# Nanobody designs against a bacterial Hcy-binding domain-containing protein

Target sequence: MISPEEAIAVARAGKAVRESLPIVVNLTYEPTPRGPRTMMGTSPERFIQMLTEQGVNVDAVGTNCGTGADDMAPVVSALRDCTDLPIVAYPNAGMPRMQNGVAVYDESPEVFSEKAAKLVDAGATMVGGCCGTTPKHIQHLCRRLADVR

Starting nanobody, numbered sequentially along the chain: EVQLVESGGGLVQPGGSLRLSCAASGVTGRVTRMGWFRQAPGKGREFVATHRTYEDEERTNYADSVKGRFTISRDNAGNSVYLQMNSLRAEDTAVYYCLFELRLSGGSYRRPTYWGQGTQVTVSS

Predicted structure:
Amino acid sequence: MISPEEAIAVARAGKAVRESLPIVVNLTYEPTPRGPRTMMGTSPERFIQMLTEQGVNVDAVGTNCGTGADDMAPVVSALRDCTDLPIVAYPNAGMPRMQNGVAVYDESPEVFSEKAAKLVDAGATMVGGCCGTTPKHIQHLCRRLADVR
Amino acid sequence: EVQLVESGGGLVQPGGSLRLSCAASGVTGRVTRMGWFRQAPGKGREFVATHRTYEDEERTNYADSVKGRFTISRDNAGNSVYLQMNSLRAEDTAVYYCLFELRLSGGSYRRPTYWGQGTQVTVSS
Repeated sequence: MISPEEAIAVARAGKAVRESLPIVVNLTYEPTPRGPRTMMGTSPERFIQMLTEQGVNVDAVGTNCGTGADDMAPVVSALRDCTDLPIVAYPNAGMPRMQNGVAVYDESPEVFSEKAAKLVDAGATMVGGCCGTTPKHIQHLCRRLADVR
Repeated sequence: EVQLVESGGGLVQPGGSLRLSCAASGVTGRVTRMGWFRQAPGKGREFVATHRTYEDEERTNYADSVKGRFTISRDNAGNSVYLQMNSLRAEDTAVYYCLFELRLSGGSYRRPTYWGQGTQVTVSS
């Protein structure tokens, strides 16, 4: 898993190649008693501050994987508190369980779509799916979000 | 149509104070987030302060560069947001923009965001 420092360095290199290149930086955060943190202990707020301090202009920030949408909502909320950038969220289809040494994700399309749509309430601009999601999971999410049509 | 009008900018000496105001009209739905961002010449738009409601909890957040000097507040009756800026420094010079984010009624997941026209703050001796 890439560190926040490495993510910023890659983003800077991408912009150096072509300034118009759209760059999205997603990190994986885990829940902790003090709020969500990367493995290196970086909070969403601290990551946004690092981008500002280093003058790196990215086009979106976000998070993926880790656990399911419920654990992802605090990450999205913390990002939204401190940036106007688009926020991208790609949750897993529920918490993994091990079956014969393989991770299995059992969250149904209906439950997934309900939880993932709540990430919009937390501040997400784009919501999709990561481990364990199928076309049915995304279809149900799209239907739920299309209520403004 | 939602319209945001900023006021209160101007020229001020270092160490001085200014109070920015932003009034929203035409609001349909609930205001879920209000904030202030700024843009200095040749730079991108930078976060300054936000106030938002999430899960019935009101939250404020400030950029590290302004903590202790700037205070965001709101008028519950008027859909207005304010930024009290104290102990101003030359590096605070920028165009300041207010932001409102709404949650539309009727079960919509859309969260439209509206920006003001900007007000110039210049800190110079």

All structures and effects on binding are computed, and are best read as plausible estimates rather than measurements.

## CDR2 and the binder's arginines

Design 1 puts phenylalanine in place of binder Tyr54, which rests against target Ser77, Asp121 and Ala122, and proline in place of Arg59, which forms a salt bridge with target Asp81. Swapped into the starting nanobody, the first incumbent, these changes are predicted to impair binding. No reliable complex emerges. Proline cannot pair with Asp81 and may strain the backbone, although the lost tyrosine hydroxyl could also contribute.

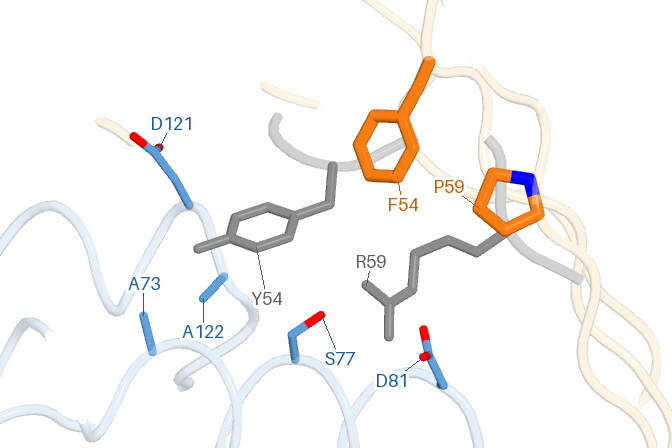
Phenylalanine for Tyr54 and proline for Arg59 on the earlier pose, with old side chains gray, new ones orange and target residues, including Ser77, Asp81 and Asp121, blue. Each close-up shows one of several predicted models, with close polar atoms joined by dashes; the description keeps to bonds found in a majority of the models.

Design 2 has phenylalanine in place of binder Arg33, which lies against target Arg80, and lysines in place of Arg103 and Arg111. Arg103 pairs with target Asp121, while Arg111 hydrogen-bonds to the backbone of target Val120 and Asp121. Following these replacements, the modelled complex is much less stable, and its geometry is uncertain. Lysine keeps the charge but may not reproduce arginine's hydrogen bonds; the change at 33 could equally be responsible.

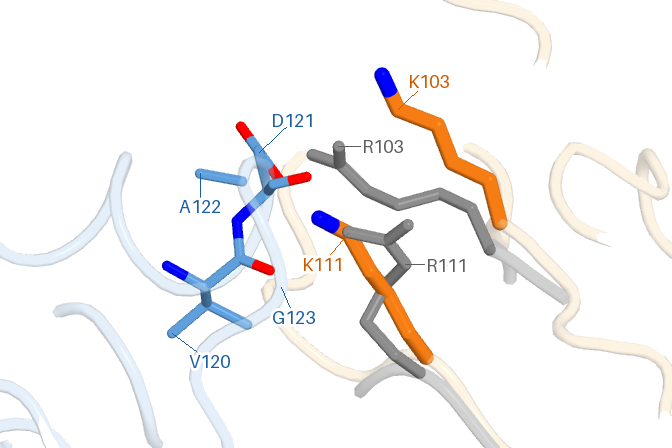
Lysines for Arg103 and Arg111 on the earlier pose, near target Val120 to Gly123.

Design 3 combines lysine in place of binder Tyr54, proline in place of Arg59 and glycine in place of Arg111, all residues that touch the target around Asp81 or Asp121. The variant is predicted to lose much of its affinity and cannot be placed with confidence. Removing an aromatic ring and both arginines probably weakens the two patches at once.

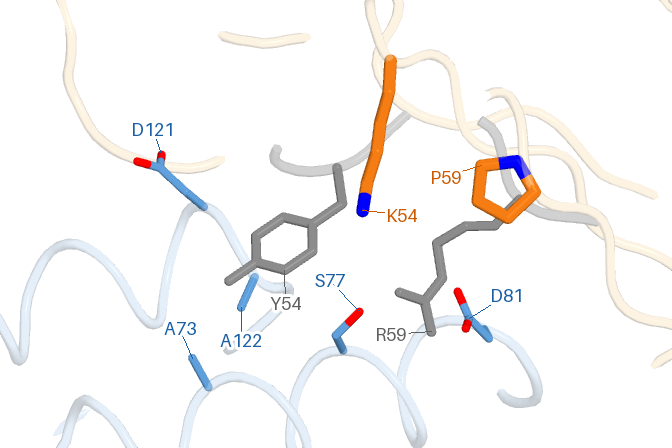
Lysine for Tyr54 and proline for Arg59 on the earlier pose, near target Ser77, Asp81 and Asp121.

## CDR3 beside target Asp121

Design 4 puts glutamine in place of binder Met34, which makes no lasting contact, tyrosine in place of Ser108, which lies on target Val148, and threonine in place of the backbone-binding Arg111. In the incumbent, these changes leave predicted binding about the same. Tyr108 forms a main-chain hydrogen bond with target Arg149, while Gln34 and Thr111 stay clear of the target. Either the bonds of Arg111 are dispensable or the new bond offsets them.

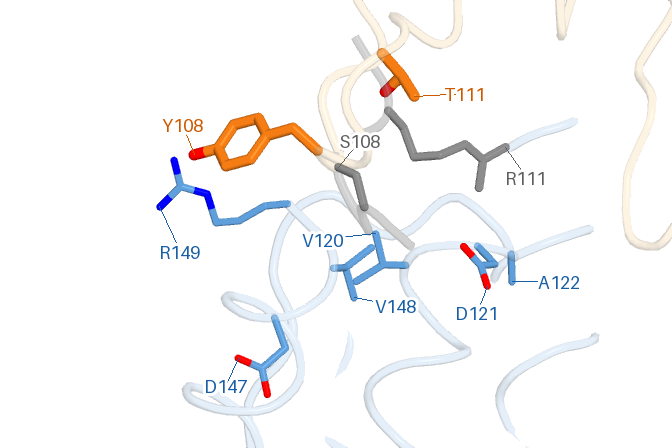
Tyrosine for Ser108 and threonine for Arg111, near target Asp121, Val148 and Arg149.

Design 5 has isoleucine in place of binder Val31, which is off the interface, aspartate in place of Glu101, which grazes target Arg80, and isoleucine in place of Arg111 beside target Asp121. The resulting complex is predicted to be about equally stable. Ile111 only brushes target Val120, Asp101 still grazes Arg80, and binder Arg33 gains bonds to the backbone of target Arg80 and Thr83. Position 111 appears not to require arginine.

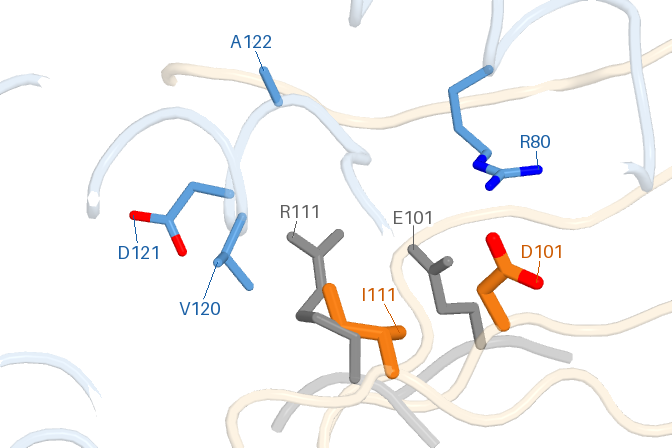
Isoleucine for Arg111 and aspartate for Glu101, near target Arg80, Val120 and Asp121.

## The target's Ser77–Asp81 helix and its surroundings

Design 6 puts proline in place of binder Arg52, glutamate in place of Tyr54 and asparagine in place of Tyr109. Arg52 bonds to target Ser77, Asp81 and Ala122, Tyr54 lies against target Asp121, and Tyr109 covers target Ala117, Val120 and Leu145. The variant's expected affinity falls steeply, and no dependable pose is found. Likely causes include lost hydrophobic packing and an acid placed beside Asp121.

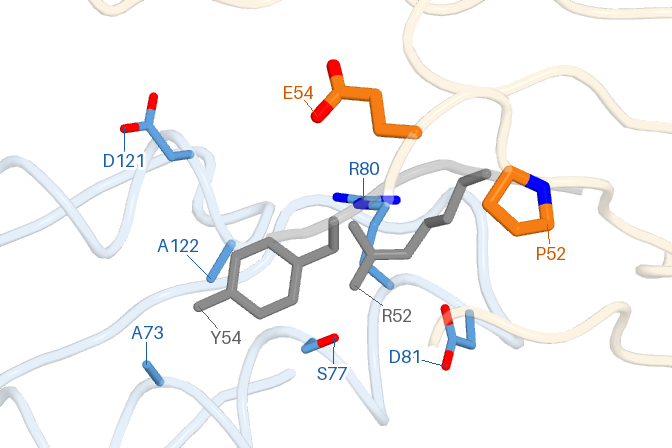
Proline for Arg52 and glutamate for Tyr54 on the earlier pose, near target Ser77, Asp81 and Asp121.

Design 7 has asparagine in place of binder Arg52, the partner of target Ser77 and Asp81, glycine in place of Arg110, which rests on target Val148, and arginine in place of Thr113, which has no steady contact. Together these changes greatly boost predicted binding, and the design becomes the incumbent. Asn52 hydrogen-bonds to target Asp81, and binder Arg33 now forms a salt bridge with that residue and bonds to the backbone of target Ser77. Gly110 skims target Val120 and Asp121, and Arg113 lies against target Arg80 despite their like charges. A shorter residue at 52 may make room for Arg33, but no replacement is tested alone.

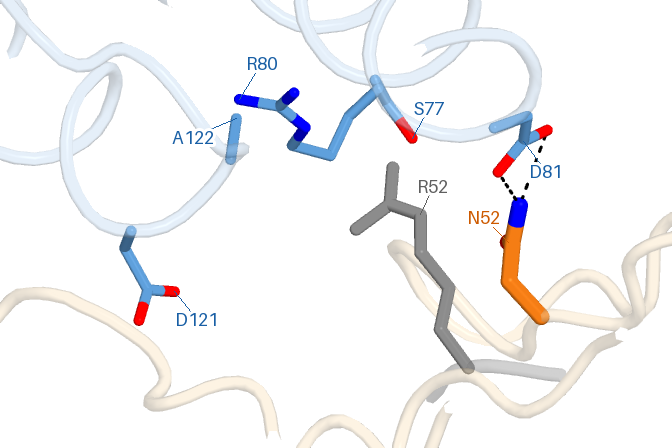
Asparagine for Arg52, near target Ser77, Arg80 and Asp81.

Design 8 puts isoleucine in place of binder Arg111, now bonded to the backbone of target Asp121 and Ala122, and threonine in place of Arg113, which contacts target Arg80. The complex is predicted to be far less stable and has no well-defined arrangement. Because design 5 tolerates Ile111, the loss of Arg113 is the likelier cause in this background.

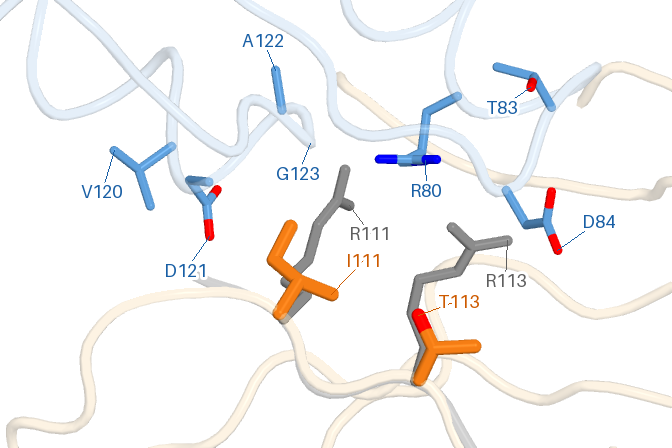
Isoleucine for Arg111 and threonine for Arg113 on the earlier pose, near target Arg80, Asp84 and Asp121.

Design 9 has glutamate in place of binder Ser108, which grazes target Val148, and aspartate in place of Gly110, which skims target Val120 and Asp121. The variant roughly keeps its predicted affinity, and the incumbent stays. Glu108 brushes target Asp121 and Asp110 brushes target Arg149, probably too lightly for either charge to matter much.

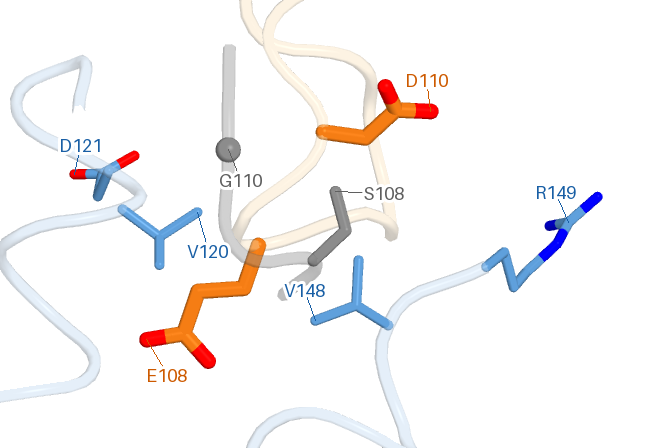
Glutamate for Ser108 and aspartate for Gly110, near target Asp121, Val148 and Arg149.

Design 10 puts leucine in place of binder Arg33 and tyrosine in place of Arg59; each arginine hydrogen-bonds to target Ser77 and pairs with target Asp81. Swapped into the incumbent, the changes severely impair modelled binding, leaving no trustworthy pose. Neither new side chain is charged, so Asp81 presumably loses its salt bridges.

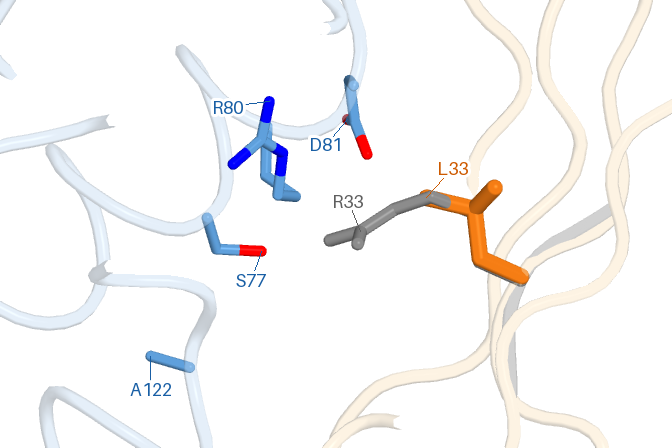
Leucine for Arg33 on the earlier pose, near target Ser77, Arg80 and Asp81.

## CDR3, the target's C terminus and the Asp81 patch

Design 11 has aspartate in place of binder Gly106, which makes no steady contact, arginine in place of Ser108, which grazes target Val148, and isoleucine in place of Arg111, bonded to the backbone of target Asp121 and Ala122. Following these replacements, the computed complex is more stable, and this design takes over as incumbent. The backbones of binder Gly107 and Arg108 hydrogen-bond to target Arg149, Asp106 brushes target Val148, and Ile111 packs against target Asp121 and Gly123. The loop may sit better against the C terminus, though the individual contributions are unresolved.

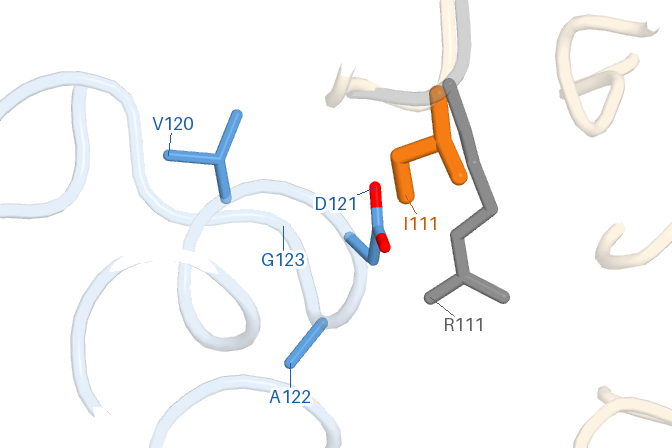
Isoleucine for Arg111, near target Val120 to Gly123.

Design 12 puts arginine in place of binder Asn52, which bonds to target Ser77 and Asp81, and glycine in place of Asp106, which brushes target Val148. The variant is predicted to lose considerable affinity. The pose shifts: Arg52 recovers its original contacts, while binder Arg33 loses its bonds to target Ser77. A new salt bridge between binder Glu101 and target Arg80 does not make up the difference. Arginines at 33 and 52 seem to compete for the same site.

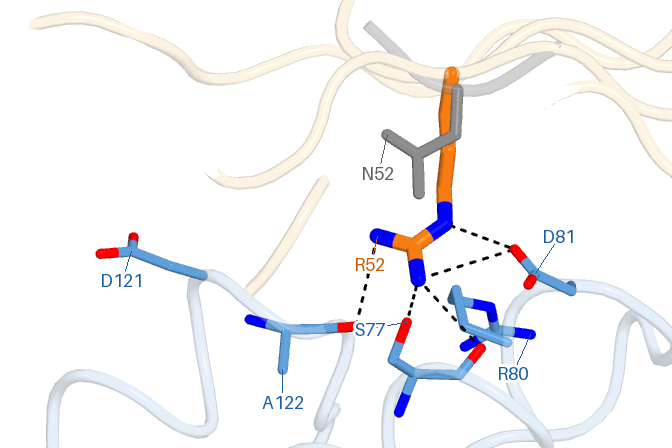
Arginine for Asn52 near target Ser77 and Asp81, with the old binder laid onto the new pose.

Design 13 has aspartate in place of binder Glu101, alanine in place of Leu104 and glycine in place of Asp106. Glu101 and Asp106 graze target Arg80 and Val148, respectively, and Leu104 has no lasting contact. These changes hardly alter predicted binding, so the incumbent stands. Binder Gly107 and Arg108 lose their bonds to target Arg149, while binder Arg113 gains one to the backbone of target Arg80. The Arg149 bonds thus look replaceable, and the tolerance of Gly106 points to Arg52 as the main liability in design 12.

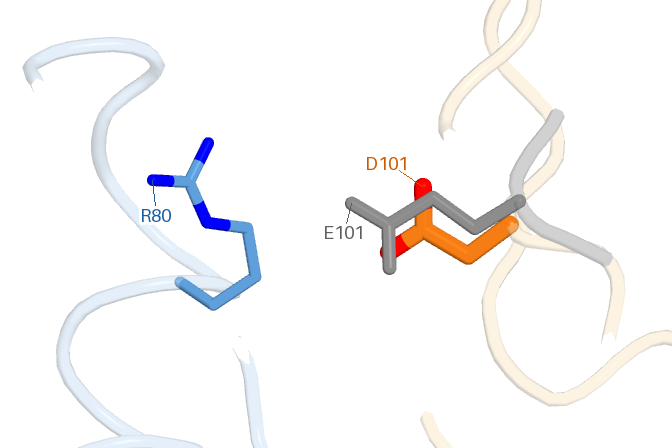
Aspartate for Glu101, beside target Arg80.

Design 14 puts serine in place of binder Tyr109, aspartate in place of Gly110 and tyrosine in place of Arg113. Tyr109 packs among target Ala117, Val120, Arg144, Leu145 and Arg149, the Gly110 backbone bonds to target Asp121, and Arg113 now pairs with target Asp84. The complex is expected to be much less stable, and its structure is unresolved. Since design 9 tolerates Asp110, the lost ring at 109 and lost charge at 113 are the stronger suspects.

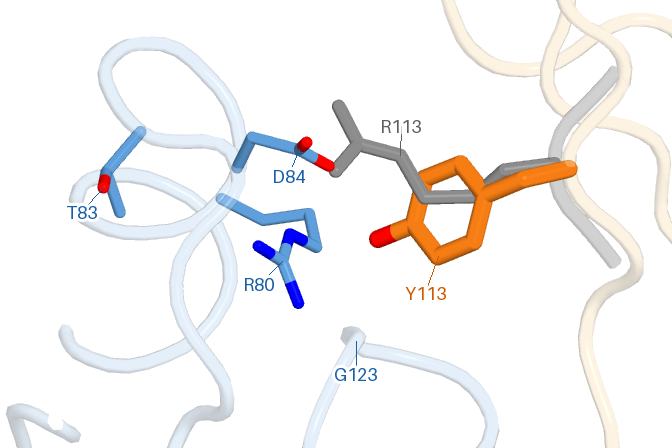
Tyrosine for Arg113 on the earlier pose, near target Arg80, Thr83 and Asp84.

Design 15 has glycine in place of binder Asp106, beside target Val148, arginine in place of Ile111, against target Asp121 and Gly123, and threonine in place of Arg113, the partner of target Asp84. The variant's predicted affinity drops sharply, with no reliable placement. Design 7 accommodates both Gly106 and Arg111, which again implicates the loss of Arg113.

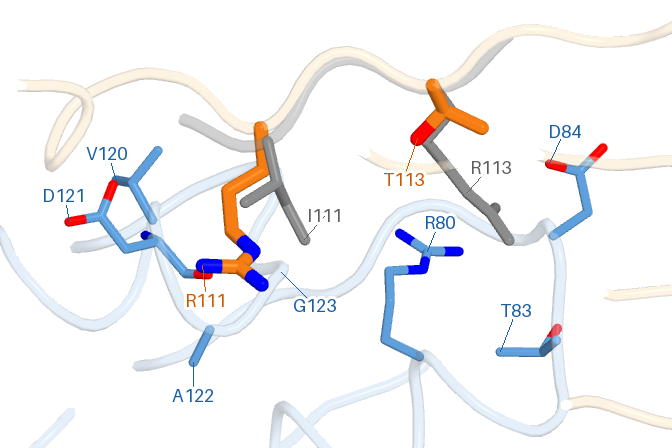
Arginine for Ile111 and threonine for Arg113 on the earlier pose, near target Arg80, Asp84 and Asp121.

Design 16 puts leucine in place of binder Asp106, which brushes target Val148, and lysine in place of Gly110, whose backbone bonds to target Asp121. In the incumbent, this pair strongly impairs computed binding. Leu106 finds no steady partner, Lys110 merely grazes target Val120, and the bond from 110 to Asp121 disappears, as does one from binder Gly107 to target Arg149. The loop may be displaced, but these contacts do not fully explain so large a loss.

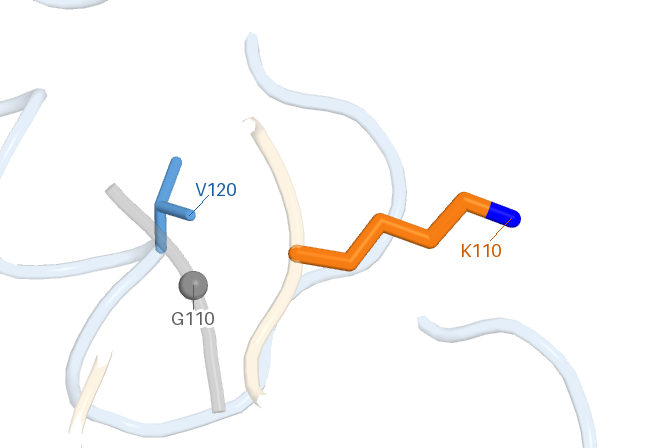
Lysine for Gly110 near target Val120, with the old binder laid onto the new pose.

Design 17 has isoleucine in place of binder Arg59, which bonds to target Ser77 and Asp81, arginine in place of Glu101, close to target Arg80, and phenylalanine in place of Tyr109, packed against target Val120 and Leu145. The modelled complex is far less stable and lacks a credible pose. A lost salt bridge and added positive charge near Arg80 are plausible causes; the effect of removing the tyrosine hydroxyl cannot be separated from them.

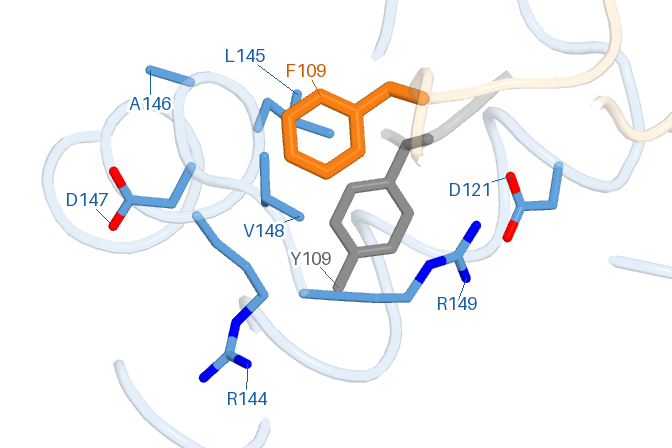
Phenylalanine for Tyr109 on the earlier pose, near target Asp121 and Arg144 to Arg149.

Design 18 puts valine in place of binder Thr50, which touches target Asp81 and bonds to its backbone, and aspartate in place of Pro112, which has no steady contact. The variant gains predicted affinity and becomes the incumbent. Val50 packs against Asp81 without the hydrogen bond, Asp112 stays off the target, and binder Arg33 gains a bond to the backbone of target Ala122. The contacts give no clear explanation, though a subtle change in packing or loop shape is possible.

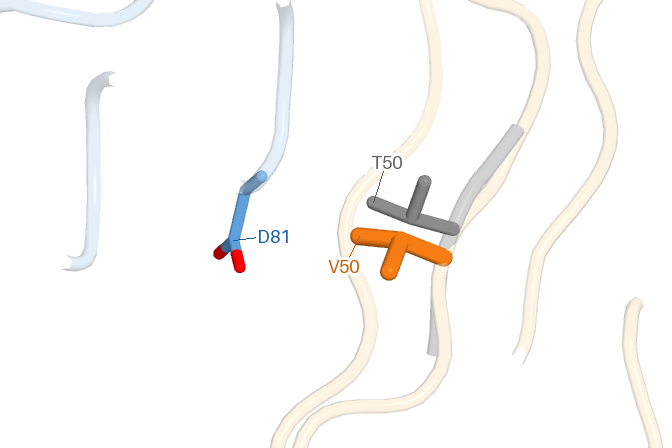
Valine for Thr50, beside target Asp81.

## The whole interface

Design 18 is the best overall, with a confidently modelled interface and predicted binding far stronger than at the start. It carries Asn52, Gly110 and Arg113 from design 7, Asp106, Arg108 and Ile111 from design 11, and its own Val50 and Asp112.

Final sequence: EVQLVESGGGLVQPGGSLRLSCAASGVTGRVTRMGWFRQAPGKGREFVAVHNTYEDEERTNYADSVKGRFTISRDNAGNSVYLQMNSLRAEDTAVYYCLFELRLSDGRYGIDRYWGQGTQVTVSS

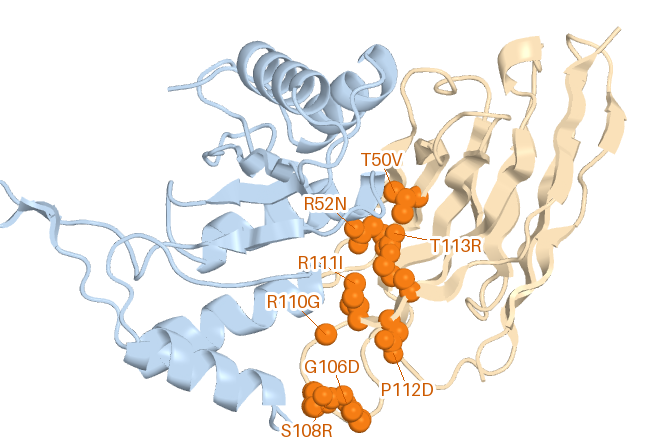
The final complex, with the target pale blue, the binder pale orange and side chains that differ from the start as orange spheres.

The predictions favor a binder that meets the target's aspartates with well-placed arginines: Arg33 and Arg59 at target Asp81 and Ser77, Arg103 at target Asp121, and Arg113 at target Asp84. They favor a short polar side chain at binder position 52, with valine beside it at 50. Tyrosine is retained at 54, against target Ser77, Asp121 and Ala122, and at 109, on the hydrophobic surface of target Ala117, Val120 and Leu145. Glycine suits 110, where the backbone bonds to target Asp121, while 108 and 111 accept varied side chains.

The computed outcomes argue against restoring arginine at 52, removing Arg113 once Asn52 is present, giving up the charge at 33 or 59, replacing Tyr109 with a small polar residue, and combining Leu106 with Lys110. Because every design changes several residues, these preferences remain inferences.